# Reading an Interface Edit by Edit: A Helical Minibinder on a RidA Family Protein

The target is a RidA family protein from Phycisphaerales, possibly one domain of a longer chain. The binder is a 71-residue minibinder.

Target sequence: MPHQRQRVLTGTTWEERNGYARAVRVGPFVYVSGTIAADEAGNIHAPESTFLQTMYALDKIEGALEKLGATKRDVVRTRIFVKHIRNQDDAGRAHLEFFGDLMPCCTMLEVSALASPMALVEIEVDAVIAAELPGG

Starting design: DRREFQRLFLEAFRFYRRSYDRGSGSPLAIEAFRLAVSALEDYDEAPDDPEAARRLAAARDALRELLRRLQ

The predicted pose of the binder on its target:
Amino acid sequence: MPHQRQRVLTGTTWEERNGYARAVRVGPFVYVSGTIAADEAGNIHAPESTFLQTMYALDKIEGALEKLGATKRDVVRTRIFVKHIRNQDDAGRAHLEFFGDLMPCCTMLEVSALASPMALVEIEVDAVIAAELPGG
Amino acid sequence: DRREFQRLFLEAFRFYRRSYDRGSGSPLAIEAFRLAVSALEDYDEAPDDPEAARRLAAARDALRELLRRLQ
């Protein structure tokens, strides 16, 4: 029986225009696309705060995980792309508050640009629903 | 106590984001979250300092009030 590919679409024009989903699940494996703190109208939340944008993006990611039957407890890796490396501590603090003692793997990098000029951070996430792995 | 503050913070932020449609970025809500983070950072640096504990308790009460308004 082939593994079904489940997708989450959040209704942004970018998803349809550029041919990507918010999140994709294949079996126990869940992947969430790079997510910024944009609302449905495309406006960036708290344009001067990396901390608040990180919290916002992580909450969007959590919603996508939940639609695919996963939770933040299933996250094994985050990748955080910050506009300015001097703001890494703000993104890191949001990551700490959001994940607590779950402690997923994390990569944080400065990037020269993000798709929206007011975006200070973008986050992608990999998750594995361990209870659905073979043998376990 | 520290763990309970974290849960309240995340719950309040979840309602803030998901209840707020257009015009996200309310100055009052943003300020409440900024003060909460500041109080939490101070507490983490000096958890035995009564002043840090007092500020964390005040931030907790402000987050509860914000959560009540959002619900």

Every effect below rests on an interface score from a structure prediction model; structures and outcomes alike are computed, not measured.

The starting design meets the target through its first two helices. On helix 1, Phe9, Leu10 and Phe13 press against a greasy patch that includes the target's Phe51, Met55 and Phe98. Around them, Arg2, Arg14 and Arg17 form salt bridges with the target's Glu97, Glu66 and Asp59. On helix 2, Ile30 and Val37 lean on the target's Leu52 and Phe51, while Asp44 forms a salt bridge with the target's Arg93. Each trial changes the working design, meaning the best one so far.

## Trial 1: p.Val37Glu

Position 37 lies on helix 2, where Val37 packs against the target's Phe51. The edit replaces a small greasy side chain with a longer, acidic one.

Flagging p.Val37Glu: predicted to be tighter than the working design. It is carried forward. Glu37 still packs on the target's Phe51 and adds a salt bridge with the target's Arg93, though it also sits near the like-charged Asp90. Elsewhere, Arg3 gains a salt bridge with the target's Asp101, while Asp44 loses its own with Arg93. The new charge pairing probably outweighs the repulsion.

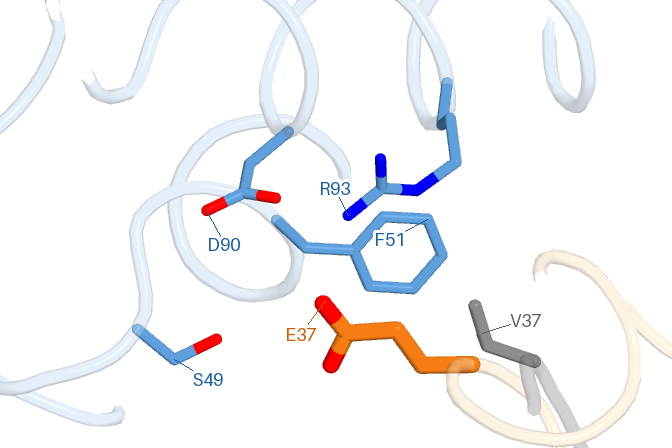
Close-up of p.Val37Glu, with the old side chain in gray, the new one in orange and the target's Ser49, Phe51, Asp90 and Arg93 in blue. The close-ups each come from a single predicted structure, whose polar contacts are dashed; some don't hold up in repeat predictions, and the text doesn't count them.

## Trial 2: p.Tyr16Arg

Tyr16, on helix 1, packs on the target's His45, a loop residue. The edit trades its aromatic ring for a long, positively charged chain.

It is p.Tyr16Arg that is being evaluated, and the resulting binder is predicted to be a far looser one than the working design, which keeps Tyr16. The model finds no placement it trusts, so new contacts cannot be read. Losing the aromatic ring beside His45 is a likely part of the problem.

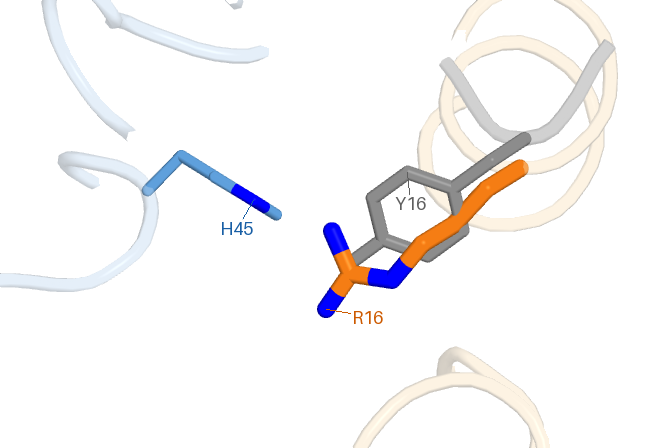
Close-up of p.Tyr16Arg beside the target's His45.

## Trial 3: p.Phe13Asp

Phe13 sits on helix 1 and packs on the target's Met55 and Tyr56. The edit puts a short, acidic side chain there.

With p.Phe13Asp in place, predicted binding to the target is much weaker than for the working design, so Phe13 stays. The binder's position becomes uncertain. A negative charge is presumably a poor substitute for a large greasy ring at this patch, all the more with the target's Asp59 nearby.

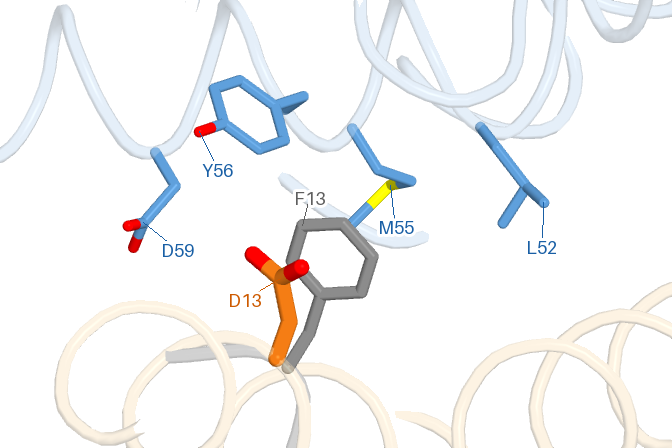
Close-up of p.Phe13Asp, the variant laid onto the earlier design's pose, with the target's Leu52, Met55, Tyr56 and Asp59.

## Trial 4: p.Arg2Tyr and p.Glu41Leu

Two edits arrive together. Arg2, near the start of helix 1, forms a salt bridge with the target's Glu97. Glu41, on helix 2, packs on the target's Arg93 and forms a salt bridge with it.

The binder bearing p.Arg2Tyr and p.Glu41Leu is predicted to underperform the working design by a wide margin, and neither edit is kept. No dependable pose emerges. Both edits remove a charge that was paired with the target, which may explain the drop, but the trial cannot divide the blame.

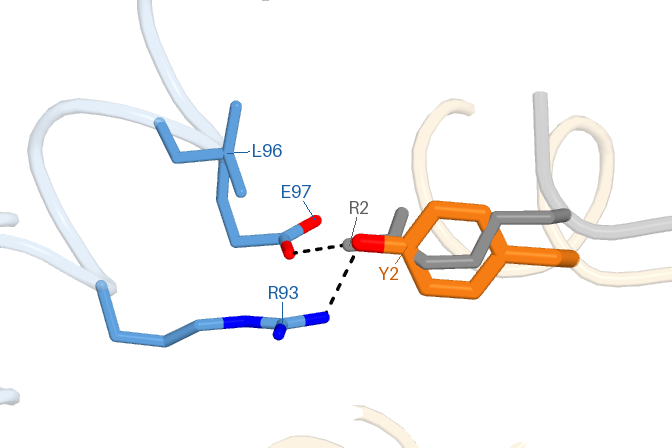
Close-up of p.Arg2Tyr, with the target's Arg93, Leu96 and Glu97.

## Trial 5: p.Ile30Thr and p.Leu40Gln

Both positions are on helix 2. Ile30 only grazes the target's His45 in the working design, and Leu40 packs on the target's Glu97.

Predicted binding of the target after p.Ile30Thr and p.Leu40Gln deteriorates sharply, and the working design stands. Thr30 makes only light contact with His45 and Leu52, and Gln40 does little more with Phe51, Arg93 and Glu97. Both edits swap a greasy side chain for a polar one, a plausible joint cause that cannot be assigned to either.

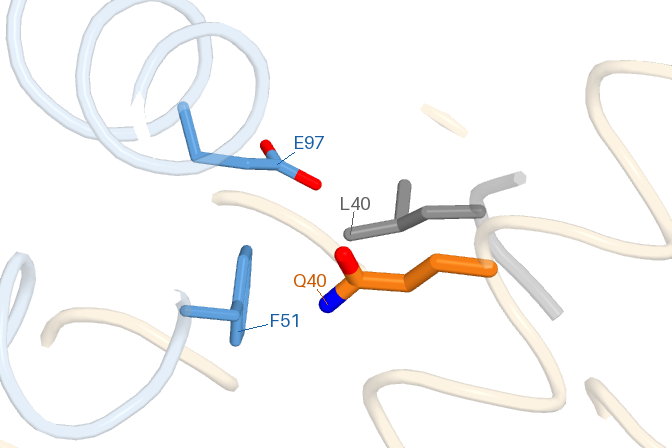
Close-up of p.Leu40Gln, with the target's Phe51 and Glu97.

## Trial 6: p.Glu37Met

This trial returns to position 37. Glu37 packs on the target's Phe51, forms a salt bridge with Arg93 and lies near the like-charged Asp90. Methionine is similar in length but uncharged.

One would expect the p.Glu37Met variant, compared with the working design, to bind the target more weakly; Glu37 remains. Met37 packs on both Phe51 and Arg93, yet the salt bridge is gone. As with valine here, greasy contact alone seems to be worth less than contact plus a charge that answers Arg93.

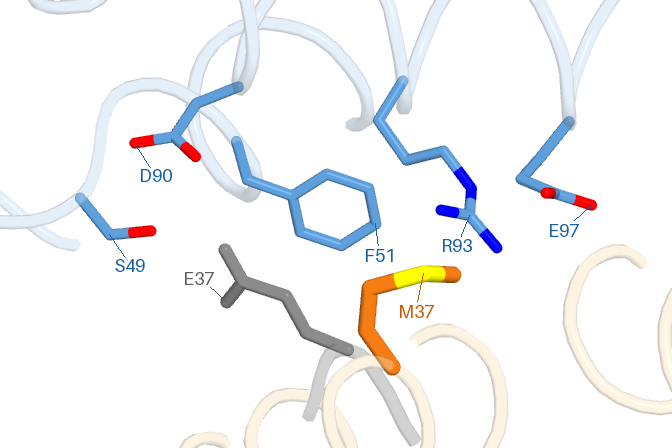
Close-up of p.Glu37Met, with the target's Ser49, Phe51, Asp90, Arg93 and Glu97.

## Trial 7: p.Phe9Val

Phe9, on helix 1, packs on the target's Phe51 and Met55. Valine is also greasy but much smaller.

Flagging p.Phe9Val: predicted to be looser than the working design, which keeps Phe9. Val9 has only slight contact with Met55 and none listed with Phe51. Glu37 and Glu41 also lose their salt bridges with the target's Arg93, though Asp44 gains one. The smaller side chain probably leaves part of the greasy patch uncovered.

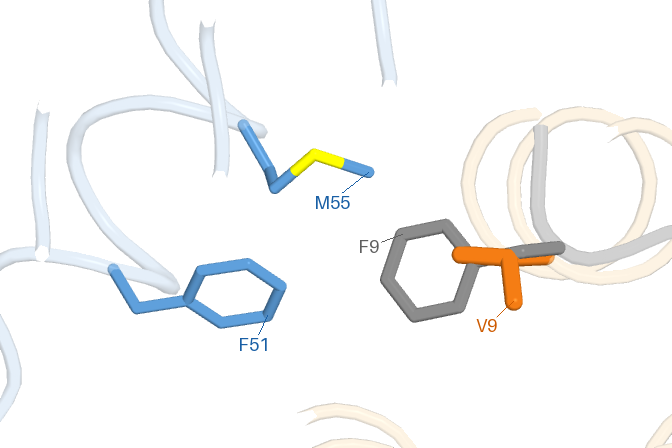
Close-up of p.Phe9Val, with the target's Phe51 and Met55.

## Trial 8: p.Gln6His

Gln6, on helix 1, hydrogen-bonds to the backbone of the target's Glu97 and packs on the same residue. Histidine is also polar, but carries a ring.

It is p.Gln6His that is being evaluated, and the resulting binder is predicted to be looser than the working design, so Gln6 stays. Yet His6 keeps both contacts and adds a hydrogen bond to the Glu97 side chain. Arg3 loses its salt bridge with the target's Asp101, but the contacts do not offer a convincing explanation.

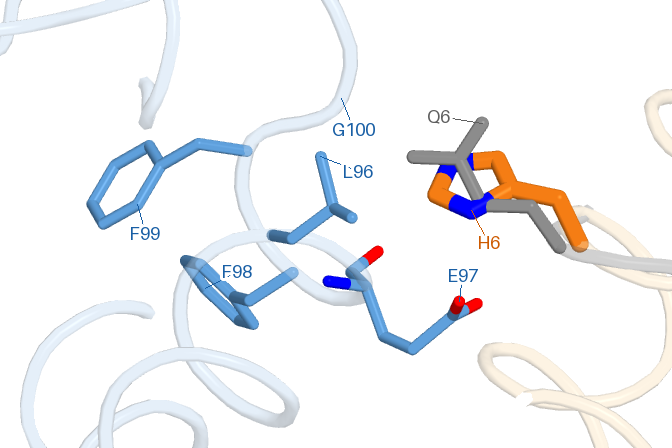
Close-up of p.Gln6His, with the target's Leu96, Glu97, Phe98, Phe99 and Gly100.

## Trial 9: p.Leu35Phe

Leu35 is on helix 2 but has no steady contact with the target. The edit enlarges a greasy side chain away from the interface.

With p.Leu35Phe in place, predicted binding to the target is much weaker than for the working design, and Leu35 is retained. The model cannot settle on a pose. Since Leu35 hardly meets the target, the bulkier ring may instead disturb the binder's own packing.

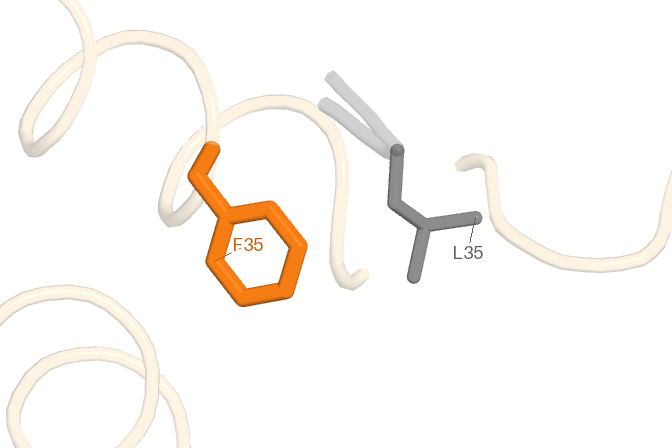
Close-up of p.Leu35Phe, the variant laid onto the earlier design's pose, with no target residue close enough to be drawn.

## Trial 10: p.Phe33Leu

Phe33, on helix 2, packs on the target's Leu52. Leucine keeps the greasy character but gives up the aromatic ring and some size.

The binder bearing p.Phe33Leu is predicted to underperform the working design badly, and Phe33 stays. The predicted placement is too uncertain to interpret contact by contact. The lost bulk is a reasonable suspect.

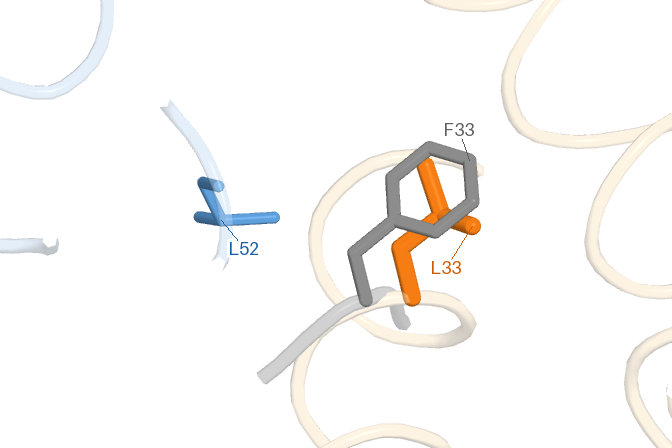
Close-up of p.Phe33Leu, with the target's Leu52.

## Trial 11: p.Tyr16His

Back at position 16 on helix 1, Tyr16 packs on the target's His45. Histidine offers a smaller ring that is still aromatic and polar.

Predicted binding of the target after p.Tyr16His improves, and the edit joins the working design. His16 packs on His45 and also hydrogen-bonds to it. Arg34 newly packs on the target's Leu52, while Arg3 loses its salt bridge with Asp101. The added hydrogen bond, with aromatic contact retained, is the likeliest benefit.

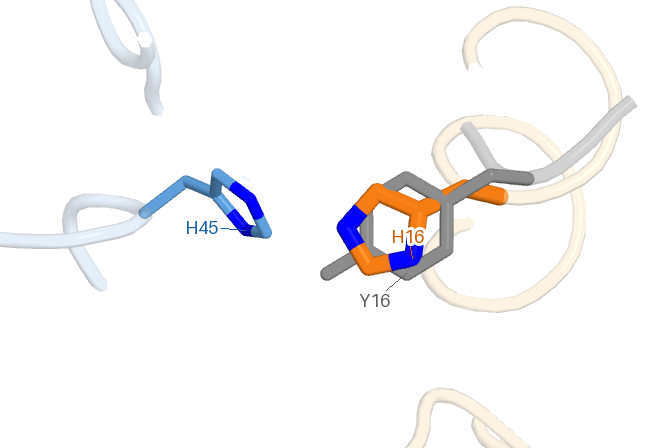
Close-up of p.Tyr16His beside the target's His45.

## Trial 12: p.Gln6Asp and p.Arg14Phe

Both edits fall on helix 1. Gln6 hydrogen-bonds to the backbone of the target's Glu97 and packs on that residue. Arg14 packs on the target's Asp59 and forms salt bridges with Asp59, Glu62 and Glu66.

One would expect the p.Gln6Asp and p.Arg14Phe variant, compared with the working design, to bind the target far more weakly; neither edit is kept. No reliable pose results. Asp6 brings a negative charge towards Glu97, and Phe14 abandons three acidic partners. Either could hurt, and the pair cannot be separated.

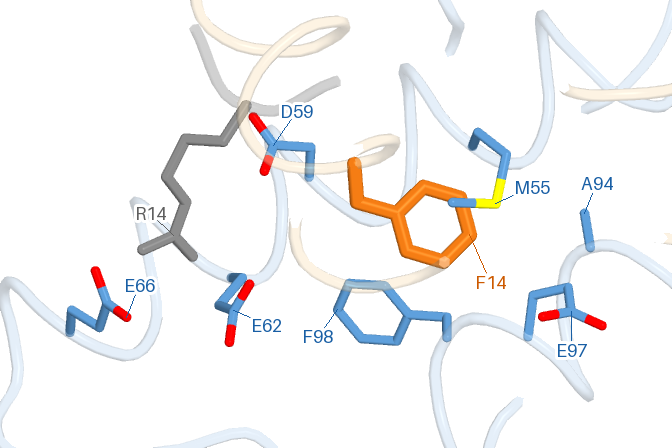
Close-up of p.Arg14Phe, the variant laid onto the earlier design's pose, with target residues including Asp59, Glu62 and Glu66.

## Trial 13: p.Leu40Val

Leu40, on helix 2, packs on the target's Glu97. Valine is a slightly smaller greasy side chain.

Flagging p.Leu40Val: predicted to be indistinguishable from the working design, which stays as it is. Val40 merely brushes Glu97, and two contacts made by Leu10 and Arg34 disappear. Leucine's extra size seems to matter little here.

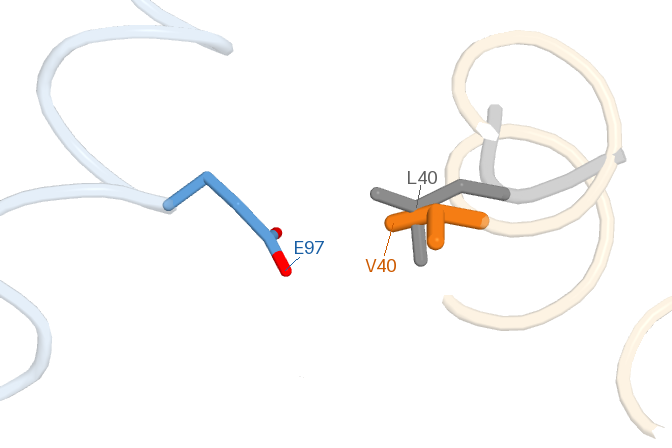
Close-up of p.Leu40Val, with the target's Glu97.

## Trial 14: p.Asp21Glu and p.Leu40Val

The valine edit returns with a partner. Asp21, on helix 1, only grazes the target's Glu40; Leu40 packs on the target's Glu97. Glutamate keeps the charge of aspartate but reaches further.

It is the pair p.Asp21Glu and p.Leu40Val that is being evaluated, and the resulting binder is predicted to be tighter than the working design. Both edits are carried forward. Glu21 packs on the target's Asp39 and Tyr56 and hydrogen-bonds to Tyr56, while Val40 still touches Glu97 only lightly. Because valine alone changes little, the gain probably depends on Glu21 and its longer reach.

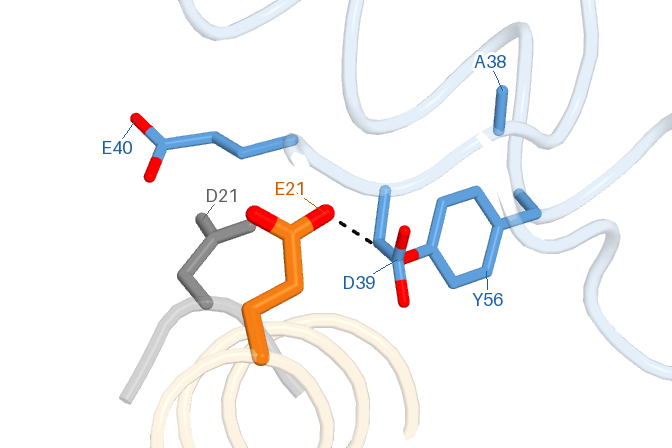
Close-up of p.Asp21Glu, with the target's Ala38, Asp39, Glu40 and Tyr56.

## Trial 15: p.Phe5Arg and p.Glu41Pro

Phe5, on helix 1, makes slight contact with the target's Glu97. Glu41, on helix 2, packs on the target's Arg93 and forms a salt bridge with it.

With p.Phe5Arg and p.Glu41Pro in place, predicted binding to the target is much weaker than for the working design, and both are dropped. The pose is lost. Proline tends to break helices, so p.Glu41Pro is a natural suspect, but p.Phe5Arg was not tested separately.

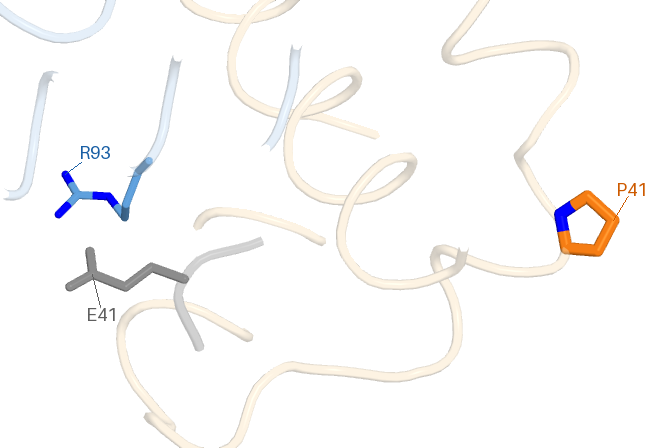
Close-up of p.Glu41Pro, the variant laid onto the earlier design's pose, with the target's Arg93.

## Trial 16: p.Glu41Leu

Here the leucine edit at position 41 is tried alone. Glu41 packs on the target's Arg93 and forms a salt bridge with it.

The binder bearing p.Glu41Leu is predicted to perform like the working design, which keeps Glu41. Leu41 still packs on Arg93 without the salt bridge. Perhaps Glu37, which also pairs with Arg93, makes this second charge less necessary. The result also shifts suspicion for Trial 4 towards p.Arg2Tyr, although the working design has changed since then.

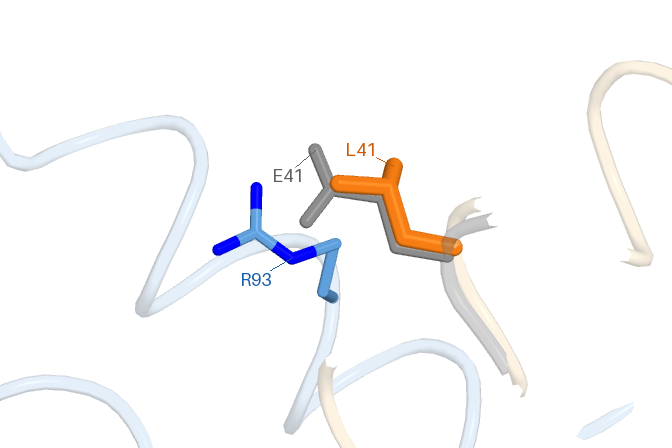
Close-up of p.Glu41Leu, with the target's Arg93.

## Trial 17: p.Leu10Phe and p.His16Trp

Both edits enlarge side chains on helix 1. Leu10 packs on the target's Phe98, and His16 hydrogen-bonds to the target's His45.

Predicted binding of the target after p.Leu10Phe and p.His16Trp deteriorates sharply, so Leu10 and His16 stay. Phe10 packs on Met55 and Phe98, and Trp16 packs on His45 without the hydrogen bond. Tyr20 loses its packing on the target's His45 and Tyr56. The added bulk may push neighbors out of place, but neither edit can be singled out.

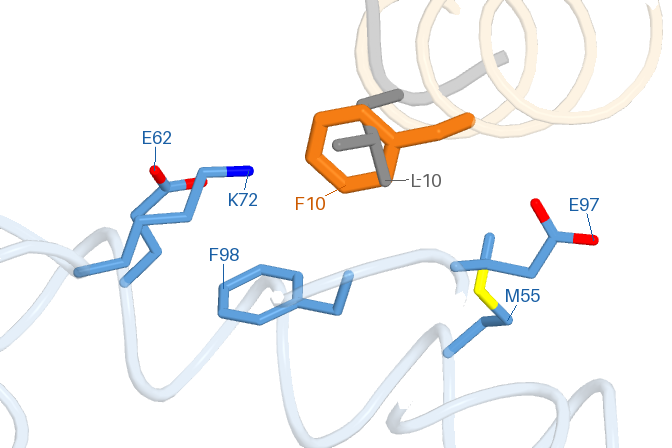
Close-up of p.Leu10Phe, with the target's Met55, Glu62, Lys72, Glu97 and Phe98.

## Trial 18: p.Asp44His

Asp44, on helix 2, now only skims the target's Leu96. The edit replaces its acidic group with a ring.

One would expect the p.Asp44His variant, compared with the working design, to bind the target more weakly, so Asp44 remains. His44 touches Leu96 just as lightly. His16 gains packing on the target's His45, while Gln6 loses its packing on Glu97. These small shifts do not clearly explain the result.

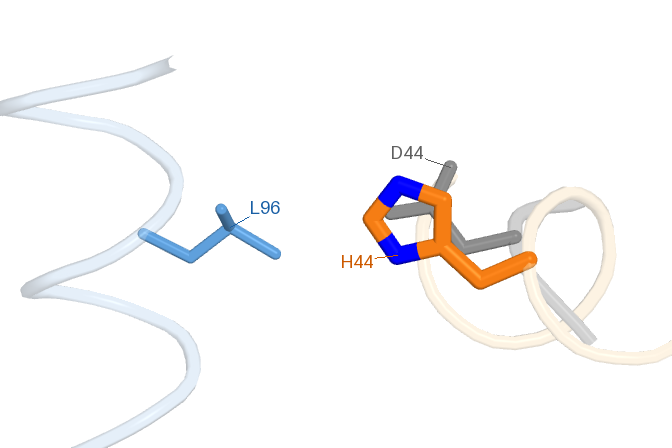
Close-up of p.Asp44His, with the target's Leu96.

## The final design

The overall best is the design from Trial 14, which carries p.Val37Glu, p.Tyr16His, p.Asp21Glu and p.Leu40Val. It is predicted to bind far more tightly than the starting design, with a confidently placed interface.

Final design: DRREFQRLFLEAFRFHRRSYERGSGSPLAIEAFRLAESAVEDYDEAPDDPEAARRLAAARDALRELLRRLQ

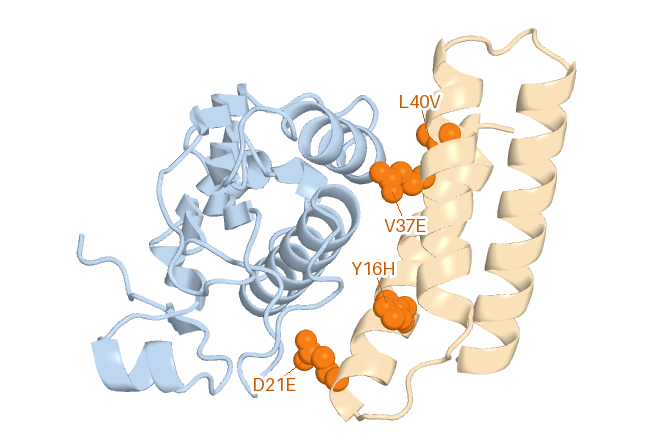
The whole final complex, with the target in pale blue, the binder in pale orange and the side chains that differ from the start as orange spheres.

## What this target wants from a binder

The predictions favor a greasy core ringed by matched polar contacts. Large aromatic side chains suit positions 9, 13 and 33, which cover the target's Phe51, Leu52, Met55 and Tyr56. Valine at 9, aspartate at 13 and leucine at 33 all fare worse.

Around that core, charge should answer charge. Glutamate at 37 pairs with the target's Arg93 and is favored over valine and methionine. At 41, glutamate and leucine look equivalent, while proline is best avoided in a helix, though it was tried only alongside another edit. Arginines at 2, 14 and 17 face acidic target residues and are sensible to keep; replacing 2 or 14 was tested only in pairs, and 17 not at all.

Near the target's His45, position 16 favors histidine over tyrosine, and arginine does badly; tryptophan remains unresolved. Glutamate at 21 appears to help by reaching Tyr56. Glutamine at 6 and aspartate at 44 are favored over histidine, for reasons the contacts leave unclear. Position 40 accepts leucine or valine, while glutamine is doubtful.

Finally, residues away from the interface deserve care: enlarging Leu35 is predicted to be costly despite its lack of steady target contact.